Engineer: The target is a bacterial addiction module toxin of the HicA family: MSKPRSMTPRKLLRLLVGAGFVVQRQKGSHTILKHPESGRYVVVPMHPRDLPKGTLHDILKNAGLNKH

The starting antibody Fv is: VH: QITLKESGPTLVKPTQTLTLTCTFSGFSLTTLAVAVSWIRQPPGKALEWLASIFYDDYKRYNPSLKSRLTVTKDTSKNQVVLTMTNMDPVDTATYYCARLTLAALDYWGQGTLVTVSS VL: DIQMTQSPSSLSTSVGDRVTITCRASQDISTILAWYQQKPGKAPKLLIYDADTLYSGVASRFSGSGSGTDFTFTISSLQPEDVATYFCQQSLGATLTFGQGTKLEIK

A model of the two together, with the target as the first chain:
């Protein structure tokens, strides 16, 4: 497995868009995305620093982008 | 070393169906968060996105052209195929395939000029 | 759909000059914006992604800035090999859309 230990919200947003997720709306400091094919739904906190490892892991898992 | 190359006919008559193949190497379209996109450029004009096909077989099309476009992939051959129906002289353009990674088109094929003429 | 409006449409300036090109998105695209260079007869080449991040192997005289709806591309000191058309592109929405391009020439 090669998932990153940390990642900025901006890089995560680009990864999700590159995987086919579509931004639904931005609510405060959060961006909401949905994958039209899978129906998966994720929320990305858009603060300026790296996401905590646990938060990143949960978002990747909910997006179907985790590998273990 | 990542490469993409477009192949197919360079001259098509009005009303015919265009079929273009993108053959790529150095990456797999089974890799998470990777897609291949088709973009065209009429001579002297802006780039126009046509379609993308993602690693999970999700497909996305330019809404203005969706009724005329089909994109498919063969991951065992590292190929993506674009079909565009009912070609018209206004569709004369250079057609490119490019890799979409992290929301940017980081590698492009050289392009193929398709002329639509009687 | 998200429209990208690019200005100027063409620009003629001298070697060594600073070049500035702008793109405006019809709605907030965060920083999901890329800049491409296209030389005559060739495919586009990625220069900048994520609005301000230089792609690997790209000369440091190129830079980008902006977020939301207003974005700027800069060449700090124009070189002869920079004669090209430059495009911005967004991929935040359901579609990919490009600016109409800026043709850059040397006087």
């Amino acid at each position: 497995m090669s998932k990153p230990r940390s990642m900025t919200p901006r890089k995560l947003l680009r990864l999700l868009v590159g995987a086919g997720f579509v931004v639904q709306r931005q609510k405060g400091s959060h961006t909401i995305l949905k994958h039209p094919e899978s129906g998966r739904y994720v929320v990305v906190p858009m603060h300026p620093r790296d996401l905590p490892k646990g938060t990143l892991h949960d978002i990747l898992k909910n997006a179907g982008l985790n590998k273990h | 070393q990542i490469t993409l190359k477009e192949s197919g006919p360079t001259l098509v008559k009005p009303t015919q169906t265009l079929t273009l193949t993108c053959t790529f190497s150095g990456f797999s379209l089974t890799t998470l968060a990777v897609a291949v996109s088709w973009i065209r450029q009429p001579p002297g004009k802006a780039l126009e996105w046509l379609a993308s096909i993602f690693y999970d077989d999700y497909k996305r099309y330019n809404p203005s052209l969706k009724s005329r476009l089909t994109v498919t992939k063969d991951t065992s051959k590292n190929q993506v195929v674009l079909t565009m129906t009912n070609m018209d002289p206004v569709d004369t353009a250079t057609y490119y395939c490019a890799r979409l990674t992290l929301a940017a088109l980081d590698y492009w094929g050289q392009g193929t000029l398709v002329t639509v003429s009687s | 759909d998200i429209q990208m409006t690019q200005s100027p449409s063409s620009l003629s300036t001298s070697v060594g000059d600073r070049v500035t090109i702008t793109c405006r998105a019809s709605q907030d695209i965060s920083t999901i914006l890329a800049w491409y260079q296209q030389k005559p007869g060739k495919a586009p080449k990625l220069l900048i992604y994520d609005a301000d991040t230089l792609y690997s192997g790209v000369a440091s005289r190129f830079s980008g800035s902006g977020s939301g709806t207003d974005f700027t591309f800069t060449i700090s000191s124009l070189q002869p090999e920079d004669v090209a058309t430059y495009f911005c592109q967004q991929s935040l929405g359901a579609t990919l859309t490009f600016g109409q391009g800026t043709k850059l020439e040397i006087k």

Where does it sit?

Analyst: Mainly along the target helix spanning R10 to A19 and the stretch through V23. VL D50 and VL D52 form salt bridges with the helix's arginines, CDR-H3 lies against R14, L15 and V17, and CDR-H2 covers G18 to G20 and the H35 to E37 loop. Binder residues carry VH or VL, unprefixed residues are the target's, and numbering is sequential along each chain. Every structure and effect on binding here comes from computation rather than experiment.

Engineer: What does VH T101->Y do?

Analyst: It ranks far higher than the start and becomes the parent, the design that further mutations build on. Neither side chain at this CDR-H3 position holds a steady target contact. In CDR-H1, VH L32 gains L15 and VH A33 shifts from A19 to G18, so the benefit may be indirect, through the seating of the loops.

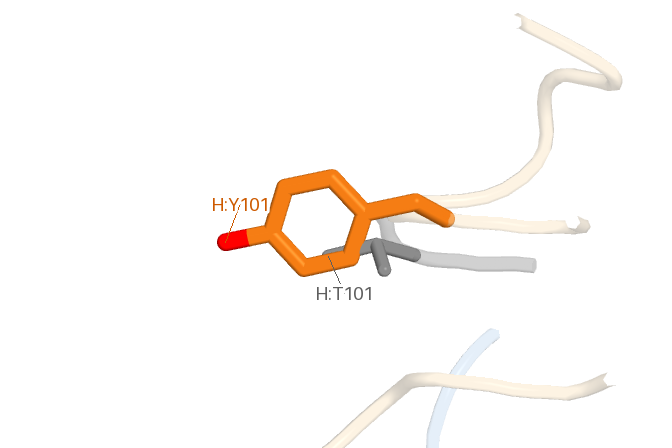
VH T101->Y, with the old side chain gray and the new orange; target residues, blue in close-ups, are too distant to appear. These views use one predicted model apiece and draw its polar contacts as dashes; the text counts only contacts that most of the models share.

Engineer: And VH R60->T, in CDR-H2?

Analyst: That variant underperforms the parent by a wide margin in silico. Arginine hydrogen bonds to the G20 backbone, while threonine makes no lasting contact. Losing reach, positive charge or both could explain the drop.

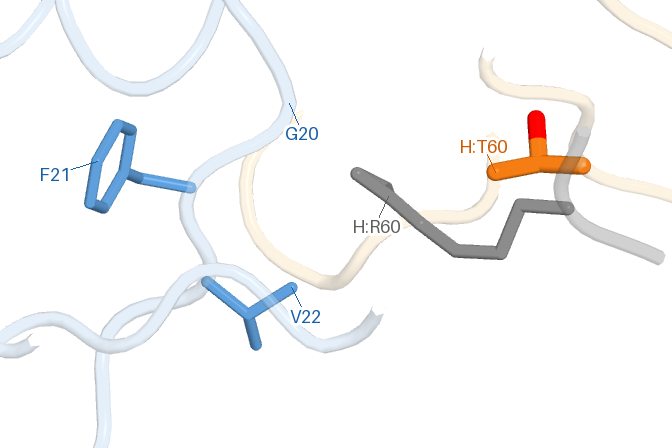
VH R60->T beside target G20, F21 and V22.

Engineer: How about VL S30->V?

Analyst: It ranks higher and is carried forward. This CDR-L1 serine only grazes L13, Q26 and M46, whereas valine settles against L13. A small nonpolar group probably suits that leucine better than a hydroxyl does.

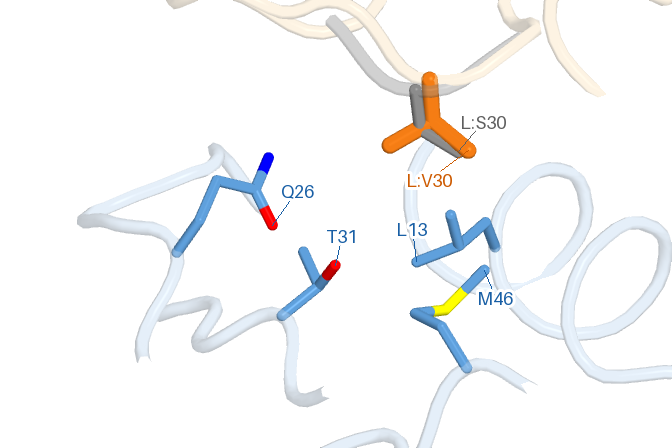
VL S30->V with target L13, Q26, T31 and M46.

Engineer: What happens with VH Y55->L?

Analyst: It ranks lower, so tyrosine stays. The CDR-H2 ring rests on A19, and leucine keeps no stable contact, perhaps because it is too short to span the gap.

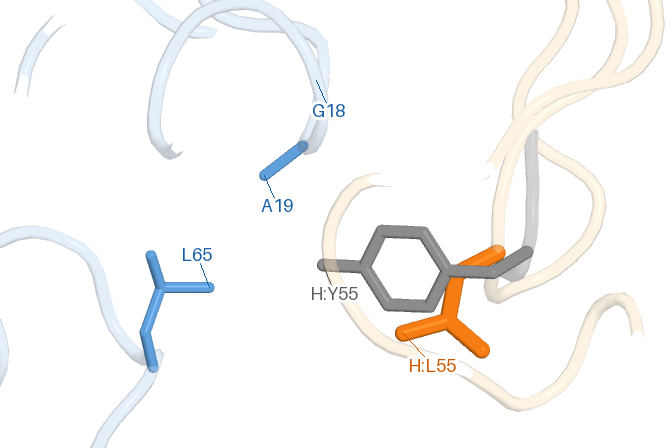
VH Y55->L near target G18, A19 and L65.

Engineer: And VL V30->K?

Analyst: It underperforms heavily in silico and is dropped. Valine leans on L13, but the lysine variant cannot be placed reliably, so its contacts are unknown. A long, charged side chain plausibly fits this largely nonpolar spot poorly.

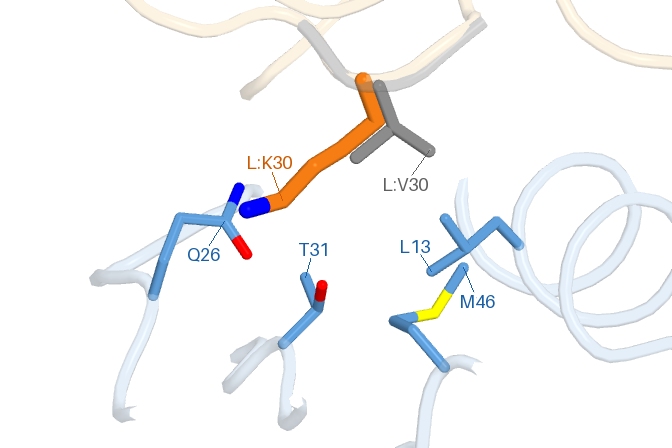
VL V30->K laid onto the parent's pose, with target L13, Q26, T31 and M46.

Engineer: What about VL I32->L?

Analyst: It ranks about level with the parent, which stays. Isoleucine touches L13 and R14, and leucine keeps only L13. Elsewhere in CDR-L1, VL D28 and VL V30 pick up Q26 while VL T31 loses its hydrogen bond to R10, so the changes may cancel.

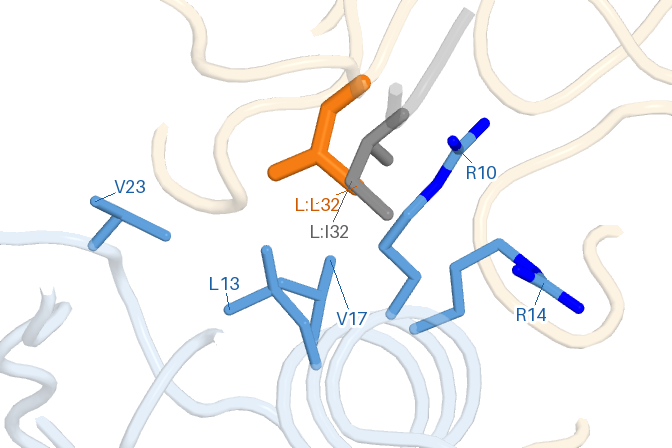
VL I32->L among target R10, L13, R14, V17 and V23.

Engineer: How does VL A94->M fare?

Analyst: The ranking hardly moves, and alanine is retained. Methionine preserves this CDR-L3 position's contact with V22 and extends to P36, but the hydrogen bond from VL T31 to R10 disappears. The added reach brings no net predicted benefit.

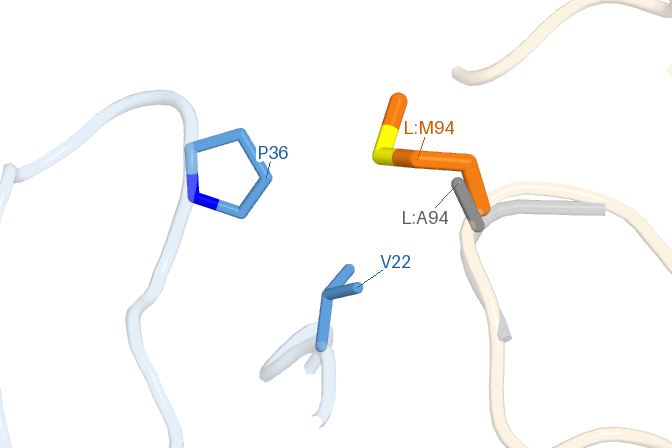
VL A94->M next to target V22 and P36.

Engineer: And VL L92->A, in the same loop?

Analyst: It outperforms the parent in silico and replaces it. Both residues lie against V23 and share a backbone-to-backbone hydrogen bond with it, so neither interaction needs leucine's bulk. VL D28 gains a hydrogen bond to Q26, which VL V30 now touches too. Lost are the contacts of VH Y58 with P36 and VL I32 with R14, and the VL T31 hydrogen bond to R10. A smaller side chain may let VL settle better against the strand, though similar Q26 gains do not lift VL I32->L.

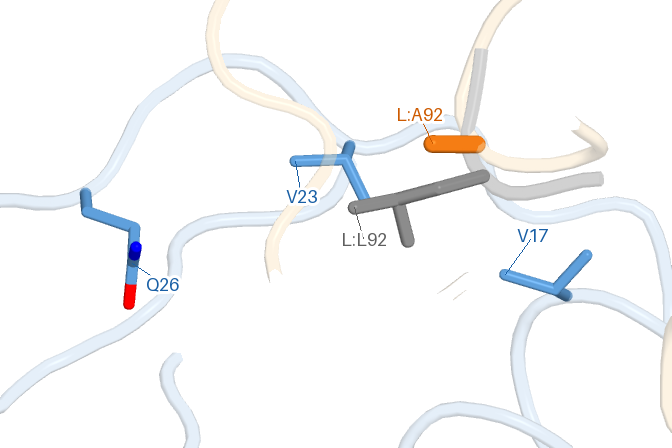
VL L92->A with target V17, V23 and Q26.

Engineer: What does VL V30->I give?

Analyst: A near tie, so valine remains. Isoleucine keeps L13 and Q26 and adds V23, but VL D28 loses its hold on Q26, hydrogen bond included. The extra carbon seems to trade one interaction for another.

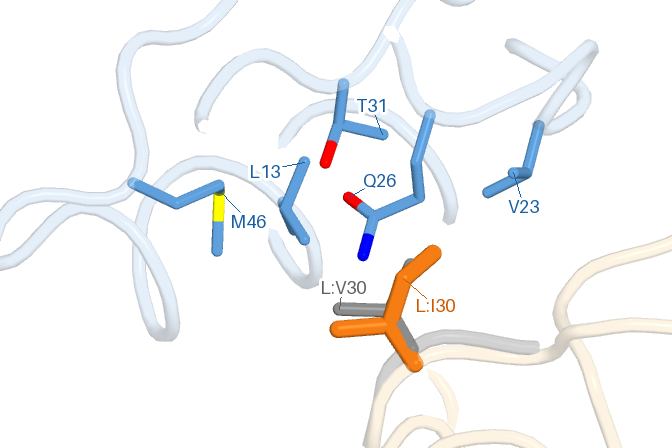
VL V30->I amid target L13, V23, Q26, T31 and M46.

Engineer: And VL A92->Y?

Analyst: This one ranks far lower. Tyrosine still touches V23, but alanine's backbone hydrogen bond is gone, and VL D28 and VL V30 no longer rest against Q26. VH A33 also loses L15, and restored contacts with P36 and R10 do not compensate. Since leucine keeps the backbone bond, the larger ring probably pushes the loop out of position.

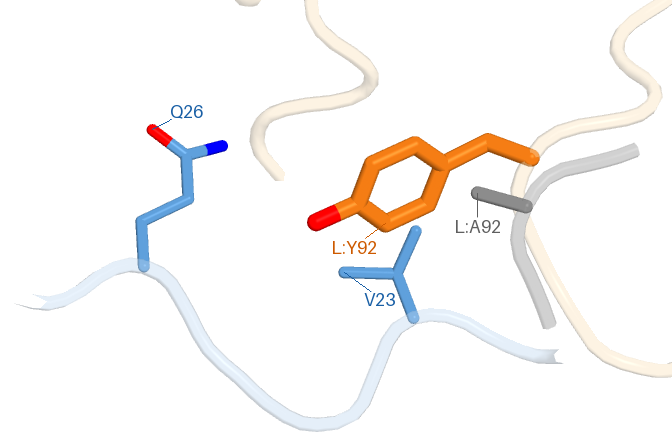
VL A92->Y beside target V23 and Q26.

Engineer: What about VH R60->K?

Analyst: It performs on a par with the parent and is not adopted. In this parent, arginine only brushes V17, G20, F21 and V22, and lysine has no persistent contact. Given threonine's result, a long, positive side chain seems to matter more than a particular hydrogen bond.

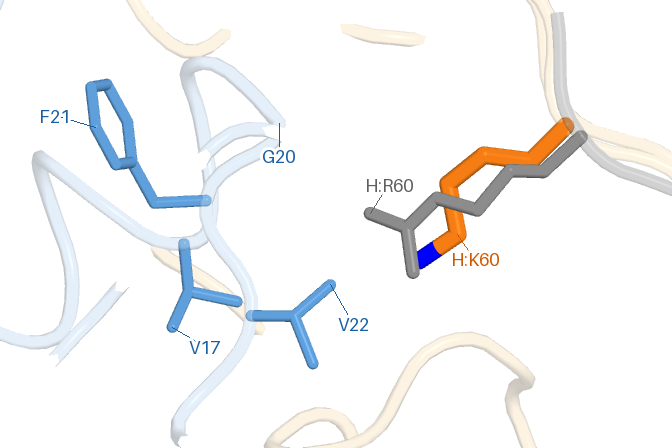
VH R60->K near target V17, G20, F21 and V22.

Engineer: And VH Y58->L?

Analyst: Its rank is much the same, so tyrosine stays. The ring spans G20, H35 and E37, while leucine reaches only E37. VH F54 also loses A19 and G20, and VL I32 loses L13. A new salt bridge from VH R60 to E37 may offset the thinner packing.

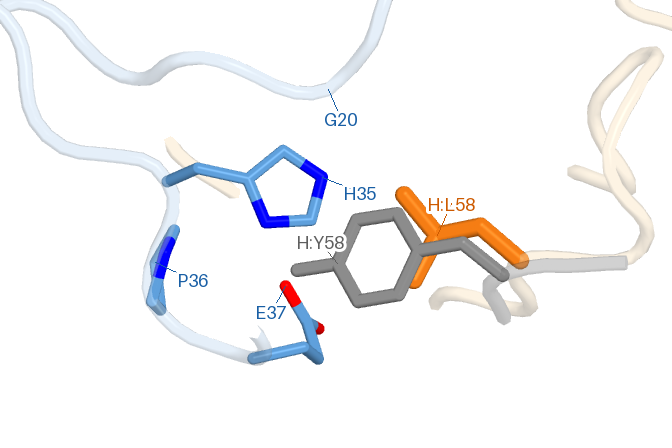
VH Y58->L with target G20, H35, P36 and E37.

Engineer: How does VH A33->F compare?

Analyst: Roughly even, leaving the parent in place. Phenylalanine adds A19 and L65 to alanine's contacts with L15 and G18. However, VH L32 gives up L15 and L65, and VH F54 gives up A19, so the ring appears to take over surface its neighbors already cover.

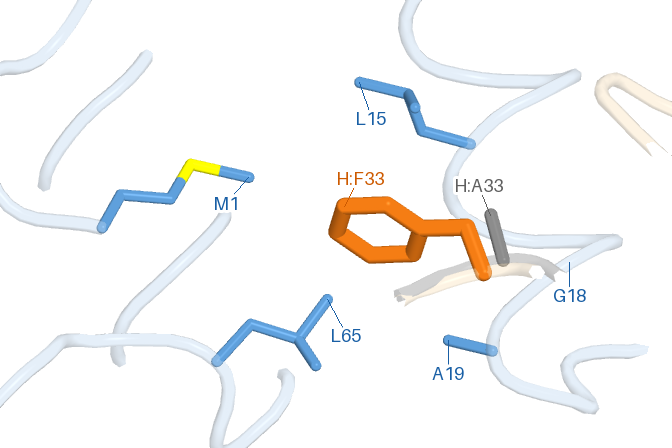
VH A33->F among target M1, L15, G18, A19 and L65.

Engineer: What of VH L102->E?

Analyst: There is no clear change in rank, and leucine is kept. Its packing against R14 and L15 gives way to glutamate's salt bridges with K11 and R14. VL I32 gains V17 as VH L32 loses L65. The charge pairing may just repay the lost packing and the cost of stripping water from a carboxylate.

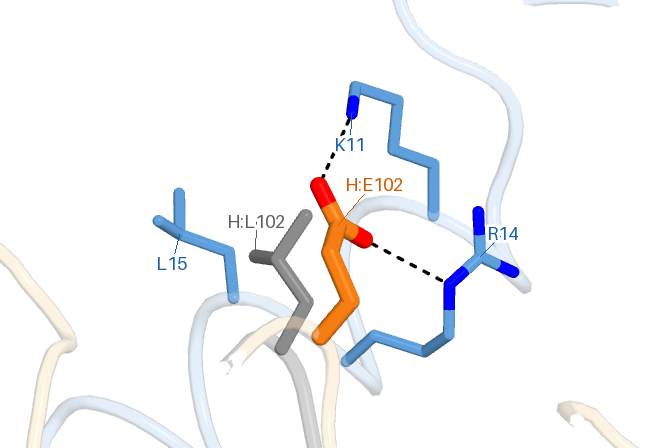
VH L102->E facing target K11, R14 and L15.

Engineer: And the framework mutation VL Y49->F?

Analyst: It ranks alongside the parent, which stands. Either ring lies against R14, suggesting that the hydroxyl contributes little.

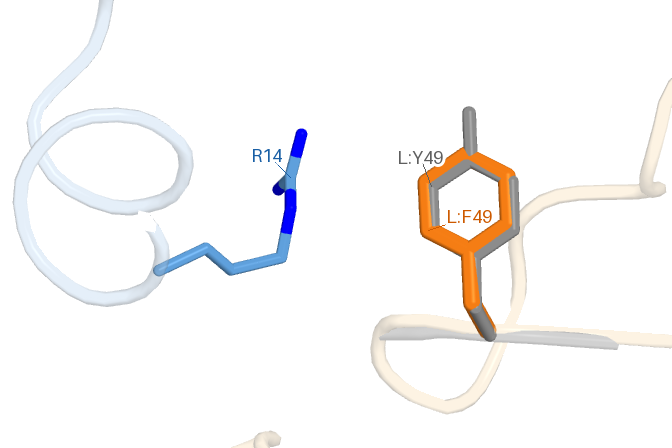
VL Y49->F next to target R14.

Engineer: What does VL D50->Q do in CDR-L2?

Analyst: It is about neutral in silico and is not carried forward. Aspartate's salt bridges with R10 and R14 give way to hydrogen bonds with R14 and the R10 backbone, while the bond from its own backbone to R10 survives. Several packing contacts shift elsewhere. A neutral polar group can apparently stand in for this charge.

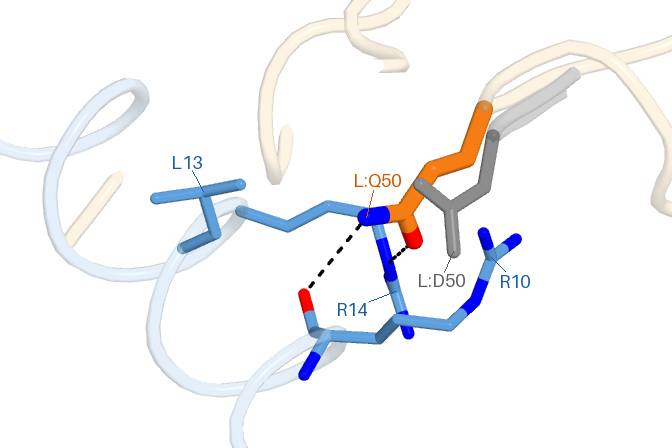
VL D50->Q with target R10, L13 and R14.

Engineer: And VH L102->Q?

Analyst: It effectively ties with the parent, so leucine remains. Glutamine loses L15 but stays against R14 and hydrogen bonds to it, while VH A33 gains A19 and VH L32 loses L65. Arginine offers both a nonpolar stem and a charged tip, which may be why leucine, glutamate and glutamine all serve.

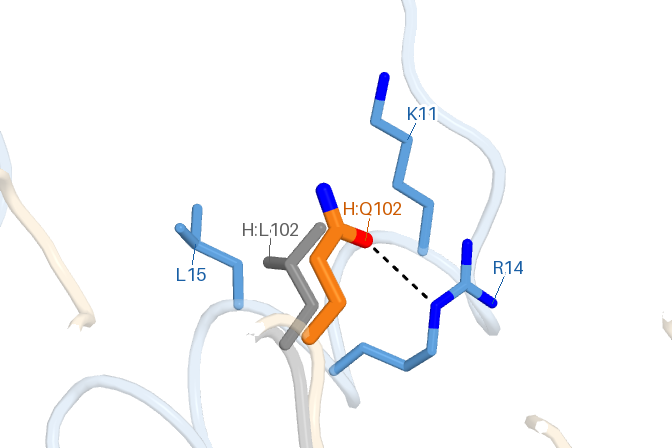
VH L102->Q near target K11, R14 and L15.

Engineer: Which design ranks highest overall?

Analyst: The one carrying VH T101->Y + VL S30->V + VL L92->A, which far outperforms the start in silico and has a confidently predicted interface: VH: QITLKESGPTLVKPTQTLTLTCTFSGFSLTTLAVAVSWIRQPPGKALEWLASIFYDDYKRYNPSLKSRLTVTKDTSKNQVVLTMTNMDPVDTATYYCARLYLAALDYWGQGTLVTVSS VL: DIQMTQSPSSLSTSVGDRVTITCRASQDIVTILAWYQQKPGKAPKLLIYDADTLYSGVASRFSGSGSGTDFTFTISSLQPEDVATYFCQQSAGATLTFGQGTKLEIK

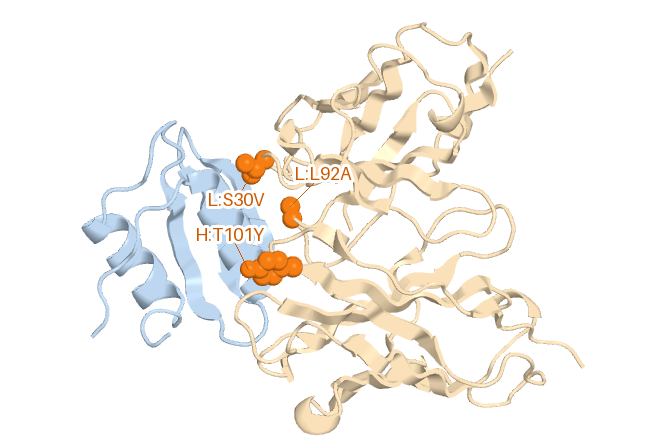
The whole final complex, with the target pale blue, the binder pale orange and side chains that differ from the start as orange spheres.

Engineer: So what does this target want from a binder?

Analyst: The predictions favor a compact nonpolar residue at VL 30 against L13, a small one at VL 92 that preserves backbone pairing with V23, and tyrosine at VH 55 over A19. They also favor tyrosine at VH 101 and arginine or lysine at VH 60, even without steady target contacts. Around R10 and R14, the modelled interface uses a ring at VL 49, an acid or amide at VL 50, aspartate at VL 52 and a tolerant VH 102.

They argue against lysine at VL 30, tyrosine at VL 92, threonine at VH 60 and leucine at VH 55. Extra bulk at VH 33 or VL 94 adds contacts but costs others, with no predicted gain in binding.